# Designing a minibinder against 3-hydroxyacyl-ACP dehydratase

Target, 3-hydroxyacyl-ACP dehydratase from Campylobacterales: MNNLYSFNVLKKENDYTEIEVLFADKSHEIFKAHFPDNSLLPGFLQIDIISEILSIKVIEIKKAKFLQAILPKDKVTYFVKIKDKTFNVKVEKENKKCSEFSIVQK

Starting binder: QKFKAKLSKEQMELMKKIYRPYFKRFYKWTGNKKKAKELFAEMIYGISPEISKEDALELVEEILSD

Predicted starting complex, target first:
Amino acid sequence: MNNLYSFNVLKKENDYTEIEVLFADKSHEIFKAHFPDNSLLPGFLQIDIISEILSIKVIEIKKAKFLQAILPKDKVTYFVKIKDKTFNVKVEKENKKCSEFSIVQK
Amino acid sequence: QKFKAKLSKEQMELMKKIYRPYFKRFYKWTGNKKKAKELFAEMIYGISPEISKEDALELVEEILSD
């Protein structure tokens, strides 16, 4: 994903990680394509982004719930809880939940 | 209202090029084509008052068509 986001690891423990992600502006090709005059982040990229940051080889998505759109220039926080091979992820913007999903590593 | 009708030909081709590889990944992850399409539709539109589930599903089918 060319220059779609930047990130900063806020906290990292053995079974818990917090990551801040800042999204590109609406000139980015993803936001231009999705959608003209109503740019927002496709929900699947939220999963792909955290898998990329944490180098997760995903074999399964157990559940996913999308509650609030993520927009160009948004800053969000990923809260990641790890139990066995499962990553339980919550994404928040301005202290409100944007999404939650669970992914299983190989 | 059809979101695909709001897209230029070039924008639709860009969406197909960018998003088709992600559908293949979701299909692999879910093991079920119908579930993968529904999840992909939810993940494309996010929560937006201007995009219905039906519009998102139609867009998914257009993105996946040849």
């Amino acid at each position: 994903m060319n220059n779609l986001y930047s990130f900063n690891v806020l906290k990292k423990e053995n079974d818990y990680t917090e990551i801040e992600v800042l999204f590109a502006d609406k000139s980015h090709e993803i936001f231009k394509a999705h959608f003209p005059d109503n740019s927002l982040l496709p929900g699947f990229l939220q999963i792909d982004i955290i898998s990329e940051i944490l180098s997760i080889k995903v074999i399964e998505i157990k559940k996913a719930k999308f509650l609030q759109a993520i927009l160009p220039k948004d800053k969000v926080t990923y809260f990641v809880k790890i139990k066995d091979k499962t990553f339980n992820v919550k994404v928040e913007k301005e202290n409100k939940k944007c999404s939650e999903f669970s992914i299983v590593q190989k | 209202q059809k979101f695909k009708a709001k897209l230029s030909k070039e924008q639709m081709e860009l969406m197909k090029k960018i998003y088709r590889p992600y559908f293949k990944r979701f299909y692999k992850w879910t093991g079920n084509k119908k579930k993968a399409k529904e999840l992909f539709a939810e993940m494309i539109y996010g929560i937006s008052p201007e995009i219905s589930k039906e519009d998102a599903l139609e867009l998914v089918e257009e993105i996946l068509s040849d």

All structures and outcomes here are computed predictions, not laboratory measurements.

## Helix 2 and target Phe44

Problem: Binder Tyr19 rests against target His34, Pro42 and Phe44. How does Y19K compare with the parent sequence, meaning the best design so far?

Solution: The mutant is a poorer predicted binder, with no reliable pose. A charge probably suits this largely nonpolar patch badly. The parent sequence stays, as it does unless a mutant improves on it.

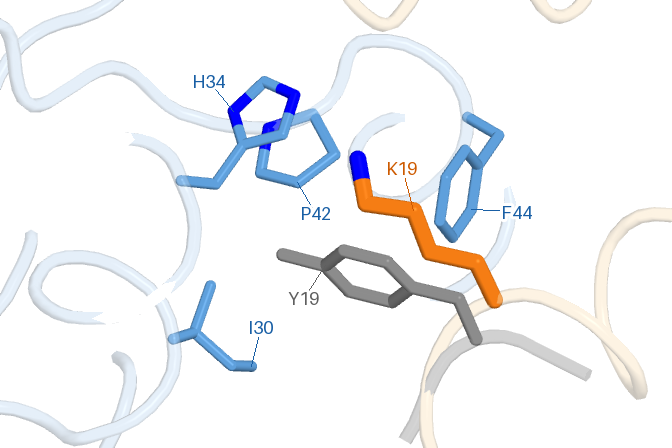
Y19K near target Ile30, His34, Pro42 and Phe44, with the old side chain gray, the new one orange and target residues blue. Here and below, any dashes link polar atoms that lie close in one sampled model; the discussion ignores those that don't recur across predictions.

Problem: Binder Phe26 touches target Phe44 and Ile61. What does F26L do?

Solution: Predicted binding is about the same. Leucine keeps Phe44 but loses Ile61, suggesting that a smaller hydrophobic group suffices in this pose.

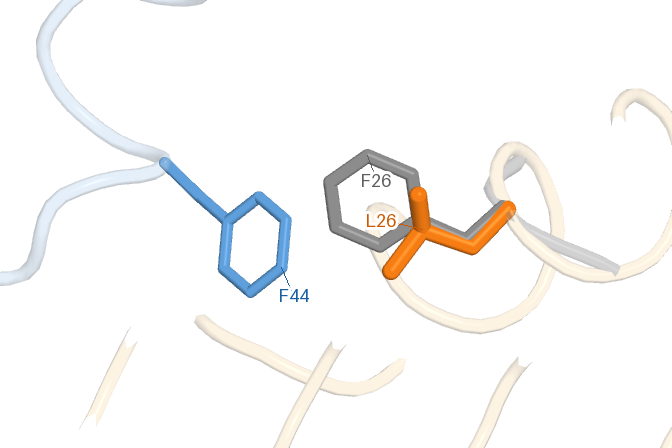
F26L beside target Phe44, with the old binder laid onto the new pose.

## Helix 3 and the flanking positions

Problem: Binder Leu7 contacts target Pro36, Met15 meets Ala33 and Phe35, Phe40 meets Phe44, and Ile47 meets Phe66, Leu67 and Gln68. How does L7E/M15F/F40Y/I47Y fare?

Solution: The combination is expected to hurt, and its placement is uncertain. Added charge or bulk could be responsible, but no single change can be blamed.

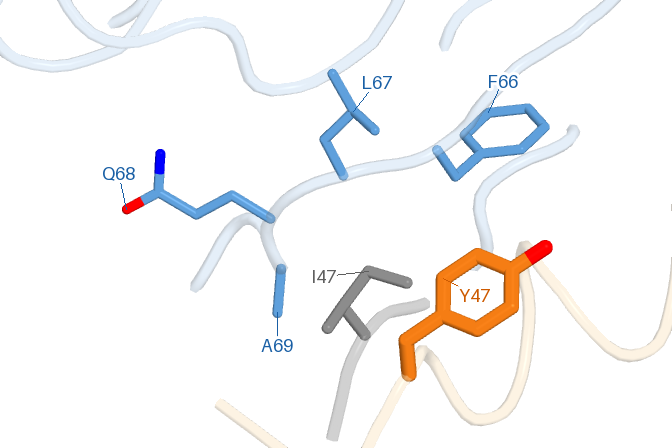
I47Y laid onto the earlier pose, near target Phe66, Leu67, Gln68 and Ala69.

Problem: Binder Arg25 forms a salt bridge with target Asp48, while binder Ile47 lies along target residues 66 to 68. What follows from R25N/I47W?

Solution: Predicted binding hardly moves. Asn25 only grazes target Ile61, and Trp47 covers Phe66 and Leu67. The salt bridge may be dispensable, or the two changes may offset each other.

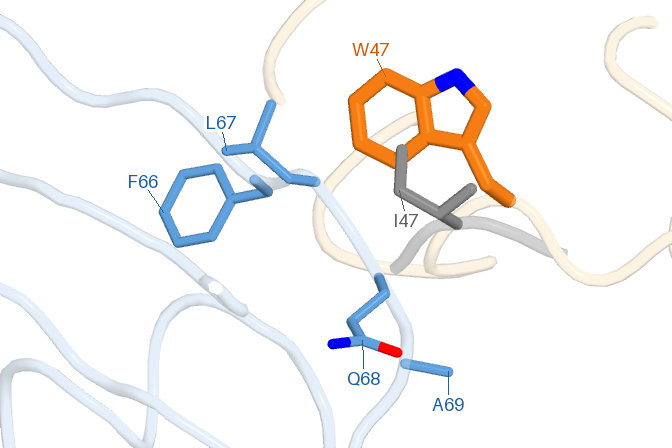
I47W beside target Phe66, Leu67, Gln68 and Ala69.

Problem: Binder Leu59, in helix 4, leans on target Phe35. Does L59R matter?

Solution: It makes little predicted difference. Arginine finds no lasting partner on the target, so the leucine contact seems peripheral.

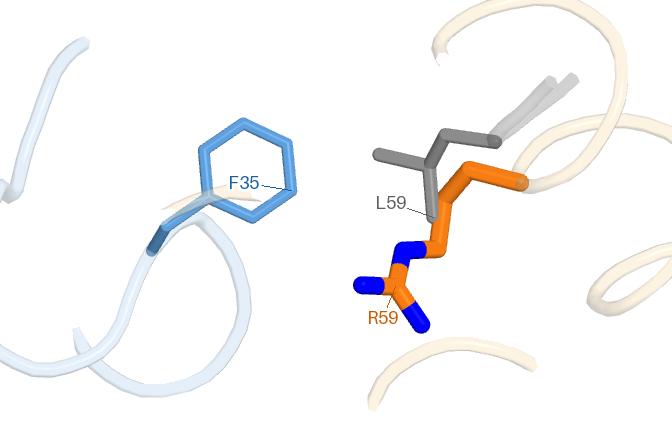
L59R near target Phe35.

Problem: Binder Met43 packs against target Gly43, Phe44, Ile47 and Phe66, with a backbone hydrogen bond to Gly43. Binder Ile47 still lies along target residues 66 to 68. What about M43Q/I47L?

Solution: This mutant is a better predicted binder and becomes the parent sequence. Gln43 hydrogen-bonds to the backbone of target Gly43 while touching Phe44 and Phe66, and Leu47 keeps Phe66 and Gln68. An amide plausibly suits the exposed backbone, though either change could supply the gain.

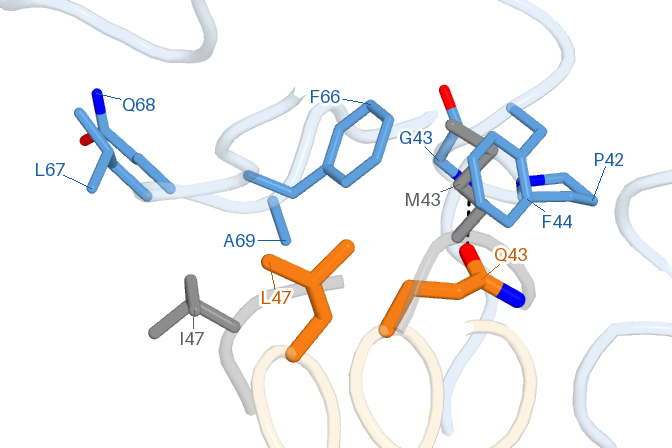
M43Q/I47L among target Pro42, Gly43, Phe44 and Phe66 through Ala69.

## Around target Ala33 and Gly43

Problem: Binder Gln11 bonds to the backbone of target Lys32 and touches Ala33. Binder Phe26, Phe40 and Ile44 contact target Ile61, Phe44 and Phe35, respectively. How does Q11W/F26A/F40P/I44T fare?

Solution: It is a far poorer predicted binder, without a dependable pose. Three hydrophobic contacts are altered at once, and proline may disrupt helix 3, so there are several possible causes.

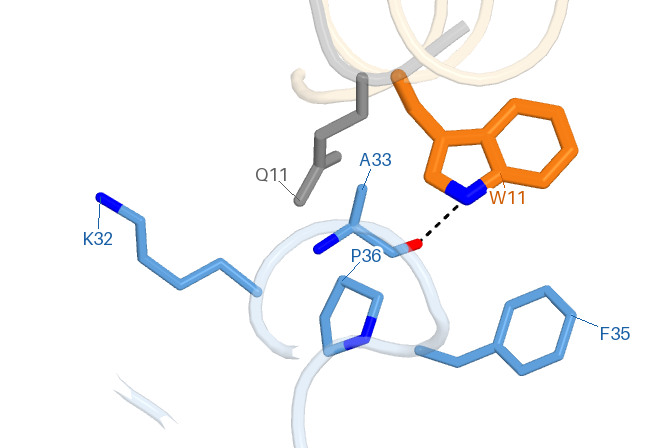
Q11W near target Lys32, Ala33, Phe35 and Pro36.

Problem: Binder Leu7 touches target Pro36, Gln11 meets Lys32 and Ala33, and Phe40 meets Phe44. Binder Lys37 has no regular target contact. What does L7I/Q11L/K37I/F40Y do?

Solution: These changes are expected to help, and all four carry forward. The pose shifts: Leu11 covers target Ala33 and Pro36, and Tyr40 adds a hydrogen bond to His34 while retaining Phe44. Neither new isoleucine makes steady contact. Leu11 and Tyr40 are therefore likely contributors, although Tyr40 also appeared in an earlier, poorer combination.

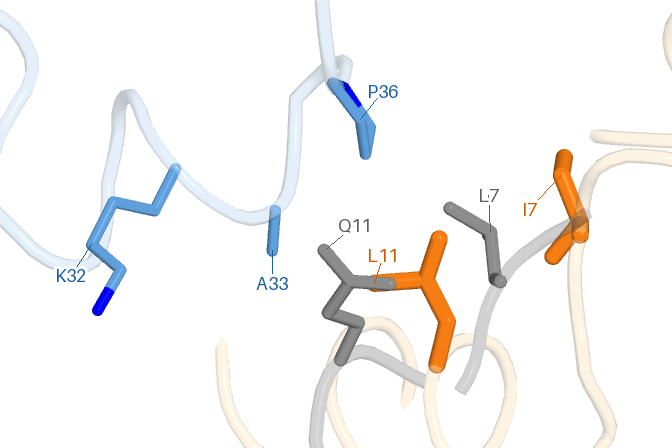
Q11L and L7I beside target Lys32, Ala33 and Pro36.

Problem: Binder Phe3 and Ile44 touch target Phe35, and Tyr22 touches Met1, Phe44 and Leu45. Binder Gln43 now bonds to the backbone of target Leu41 and Gly43 and rests on Pro42. What is expected of F3L/Y22D/Q43H/I44V?

Solution: The mutant is expected to hurt greatly, and no trustworthy pose emerges. Aspartate on a hydrophobic patch is one suspect, and losing the glutamine's hydrogen bonds is another.

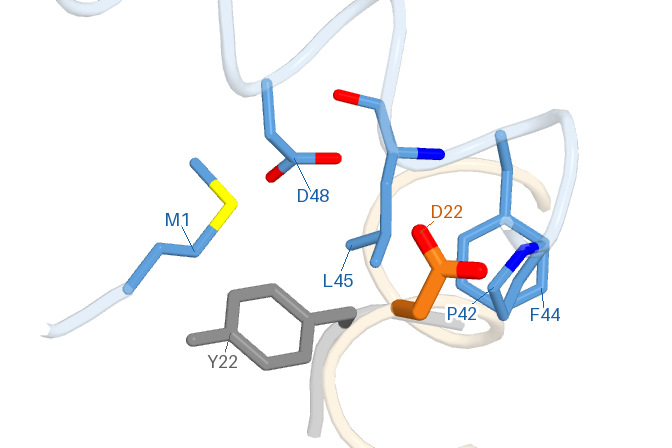
Y22D laid onto the earlier pose, near target Met1, Pro42, Phe44, Leu45 and Asp48.

Problem: Binder Arg25 pairs with target Asp48, and Phe26 now contacts target Phe44, Ile47 and Phe66. Binder Trp29 spans target Ile47, Asp48 and strand residues 58 to 61, while Asp55 has no stable partner. How does R25E/F26L/W29E/D55E compare?

Solution: A much poorer predicted binder results, with no settled placement. Glutamates at 25 and 29 may repel target Asp48, and two aromatic rings disappear, but these effects cannot be separated.

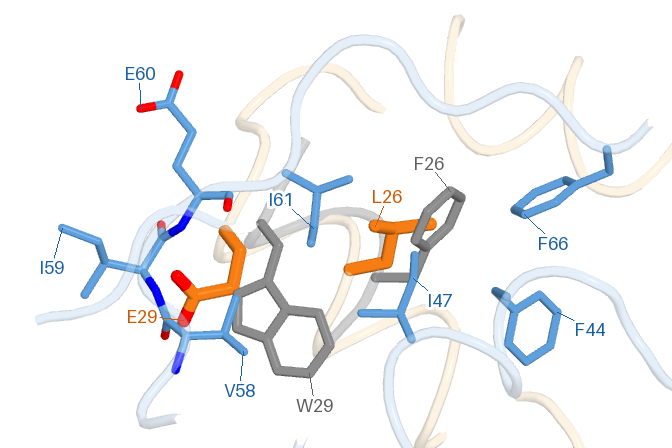
W29E and F26L laid onto the earlier pose, near target Phe44, Ile47, Val58 through Ile61, and Phe66.

Problem: Binder Leu11 covers target Ala33 and Pro36. What happens with L11Q alone?

Solution: Restoring glutamine is expected to hurt. It touches Pro36 and bonds to the backbone of Ala33, but that bond apparently does not repay the loss of leucine's nonpolar packing.

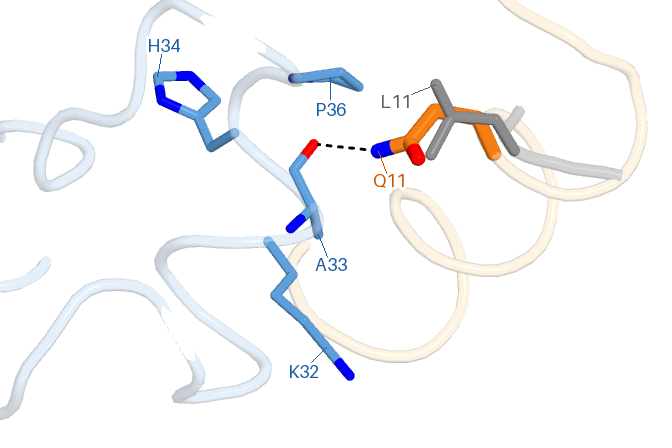
L11Q beside target Lys32, Ala33, His34 and Pro36.

Problem: With binder Leu11 on target Ala33 and Pro36, and Gln43 bonded to the backbone of target Leu41 and Gly43, what does L11Q/Q43L do?

Solution: This is a far poorer predicted binder. Gln11 bonds to the backbone of target Lys32 and Ala33, while Leu43 touches Pro42 and Gly43 without hydrogen bonding. The drop exceeds that of L11Q alone, implicating Q43L, probably because it leaves backbone groups unpaired.

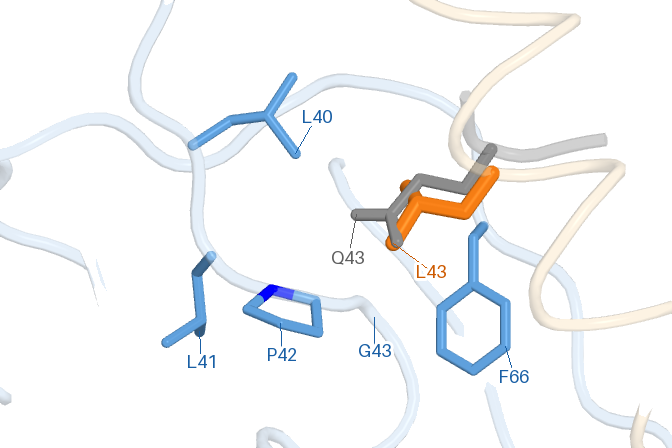
Q43L near target Leu40, Leu41, Pro42, Gly43 and Phe66.

## The loop after helix 3

Problem: Binder Ser48 hydrogen-bonds to target Asn38. What is the effect of S48L?

Solution: The change is expected to help and joins the parent sequence. Leucine nestles against target Phe35, Asn38 and Leu40. Covering this partly hydrophobic surface seems worth more than a hydrogen bond that may be exposed to water.

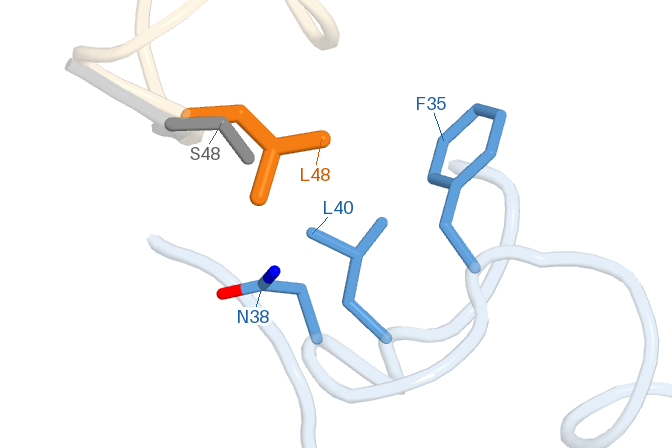
S48L beside target Phe35, Asn38 and Leu40.

## Along helix 2

Problem: Binder Trp29 covers target Ile47, Asp48 and residues 58 to 61, bonding to the backbone of Val58 and Ile61. Binder Gln43 bonds to target Leu41 and Gly43. How does W29I/Q43L fare?

Solution: The pair is expected to hurt badly, leaving the pose unresolved. Q43L already appears costly, so the share due to W29I is unclear.

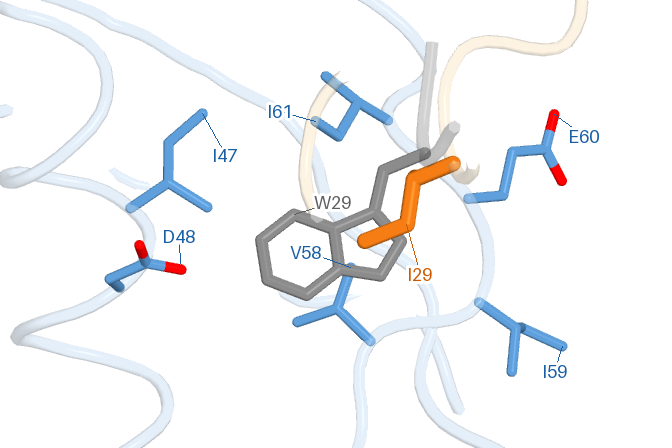
W29I near target Ile47, Asp48 and Val58 through Ile61.

Problem: Binder Leu11 still rests on target Ala33 and Pro36. With Leu48 in place, what does L11Q do?

Solution: Again the mutant is a poorer predicted binder. Glutamine touches both residues and bonds to the backbone of Lys32 and Ala33. Extra hydrogen bonds evidently need not help, perhaps because burying an amide means giving up its bonds to water.

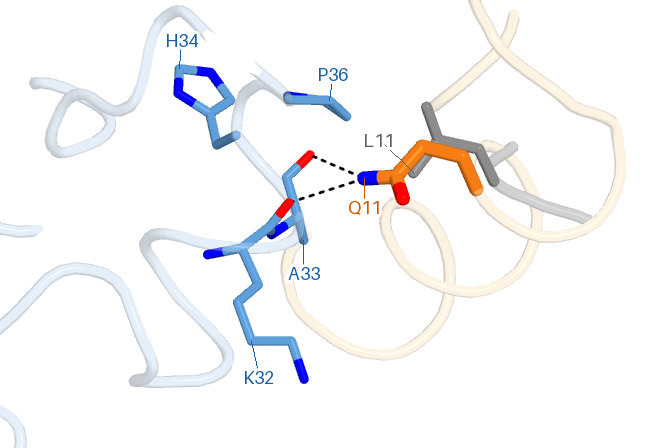
L11Q near target Lys32, Ala33, His34 and Pro36.

Problem: Binder Tyr19 bonds to the backbone of target Ile30 and His34 and also touches Ala33 and Pro42. Binder Arg25 pairs with target Asp48. What comes of Y19I/R25M?

Solution: The result is a better predicted binder, and both changes are kept. Ile19 contacts target Ile30, His34, Pro42 and Phe44, while Met25 has no consistent partner. A compact hydrophobic group may suit position 19, consistent with lysine's poor showing there, but neither change is tested alone.

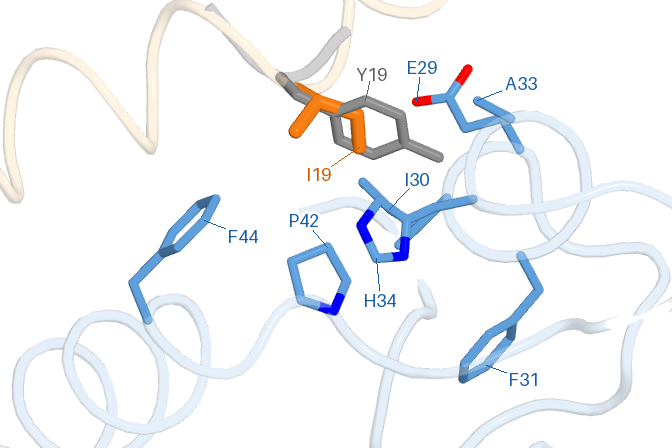
Y19I among target Glu29, Ile30, Phe31, Ala33, His34, Pro42 and Phe44.

Problem: Binder Phe26 now reaches target Phe44, Ile47, Ala64 and Phe66. What does F26L do in this setting?

Solution: It is expected to hurt substantially. Leucine retains only Phe44, and binder Ile19 loses target Ile30 and Pro42. The same change was neutral in the starting design, probably because the ring did not yet fill this pocket.

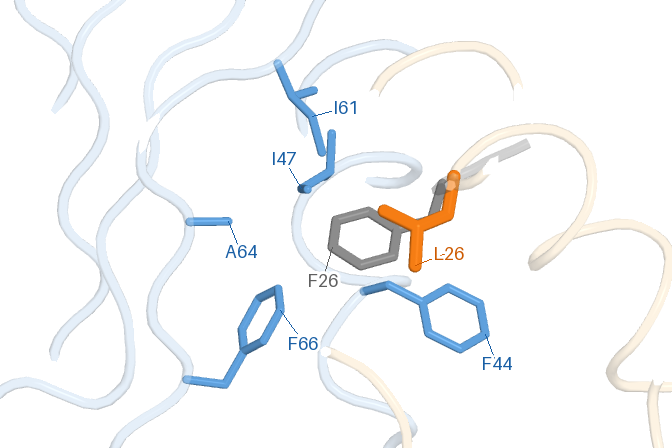
F26L near target Phe44, Ile47, Ile61, Ala64 and Phe66.

Problem: Binder Trp29 contacts target Ile47, Asp48, Val58, Glu60 and Ile61. How does W29I fare alone?

Solution: It gives a poorer predicted binder. Isoleucine lies along target residues 58 to 61 but loses Ile47, Asp48 and the backbone bond to Ile61. The broad indole ring seems needed to bridge the target's helix and strand.

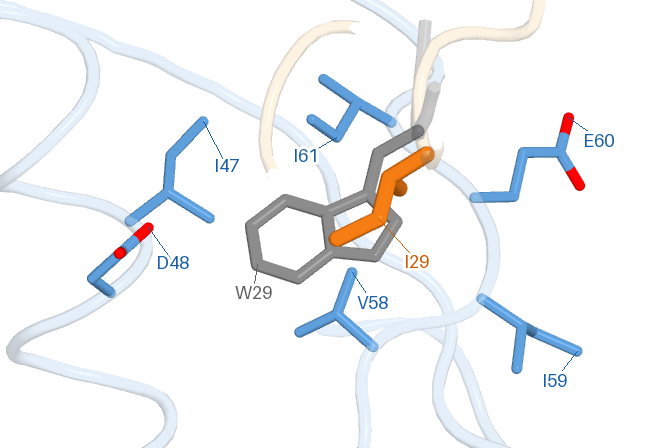
W29I beside target Ile47, Asp48 and Val58 through Ile61.

## The whole interface

The best design carries L7I/Q11L/Y19I/R25M/K37I/F40Y/M43Q/I47L/S48L. It is a far better predicted binder than the start, with a confidently modelled interface.

Final binder: QKFKAKISKELMELMKKIIRPYFKMFYKWTGNKKKAIELYAEQIYGLLPEISKEDALELVEEILSD

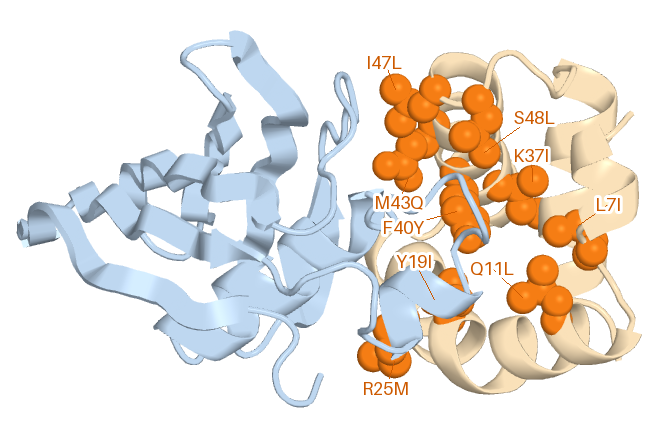
The final complex, with the target pale blue, the binder pale orange and side chains that differ from the start as orange spheres.

The predictions favor a mostly hydrophobic binder face with well-placed polar groups. Large aromatics suit binder position 26, in the pocket by target Phe44 and Phe66, and position 29, against the strand at Val58 to Ile61. Leucine is favored at 11, over target Ala33 and Pro36, and at 48, against Phe35 and Leu40. Glutamine suits 43, where it can pair with the target backbone at Leu41 and Gly43.

Binder Ile19, Tyr40 and Leu47 are supported only as parts of combinations, and Tyr22 is retained against target Phe44 and Leu45. The salt bridge from binder position 25 and the contact from position 59 appear dispensable.

The predictions argue against lysine at 19, glutamine at 11, leucine at 43 and smaller side chains at 26 or 29 in the final pose. More tentatively, they discourage acidic residues along the contact face of helix 2 and proline within helix 3.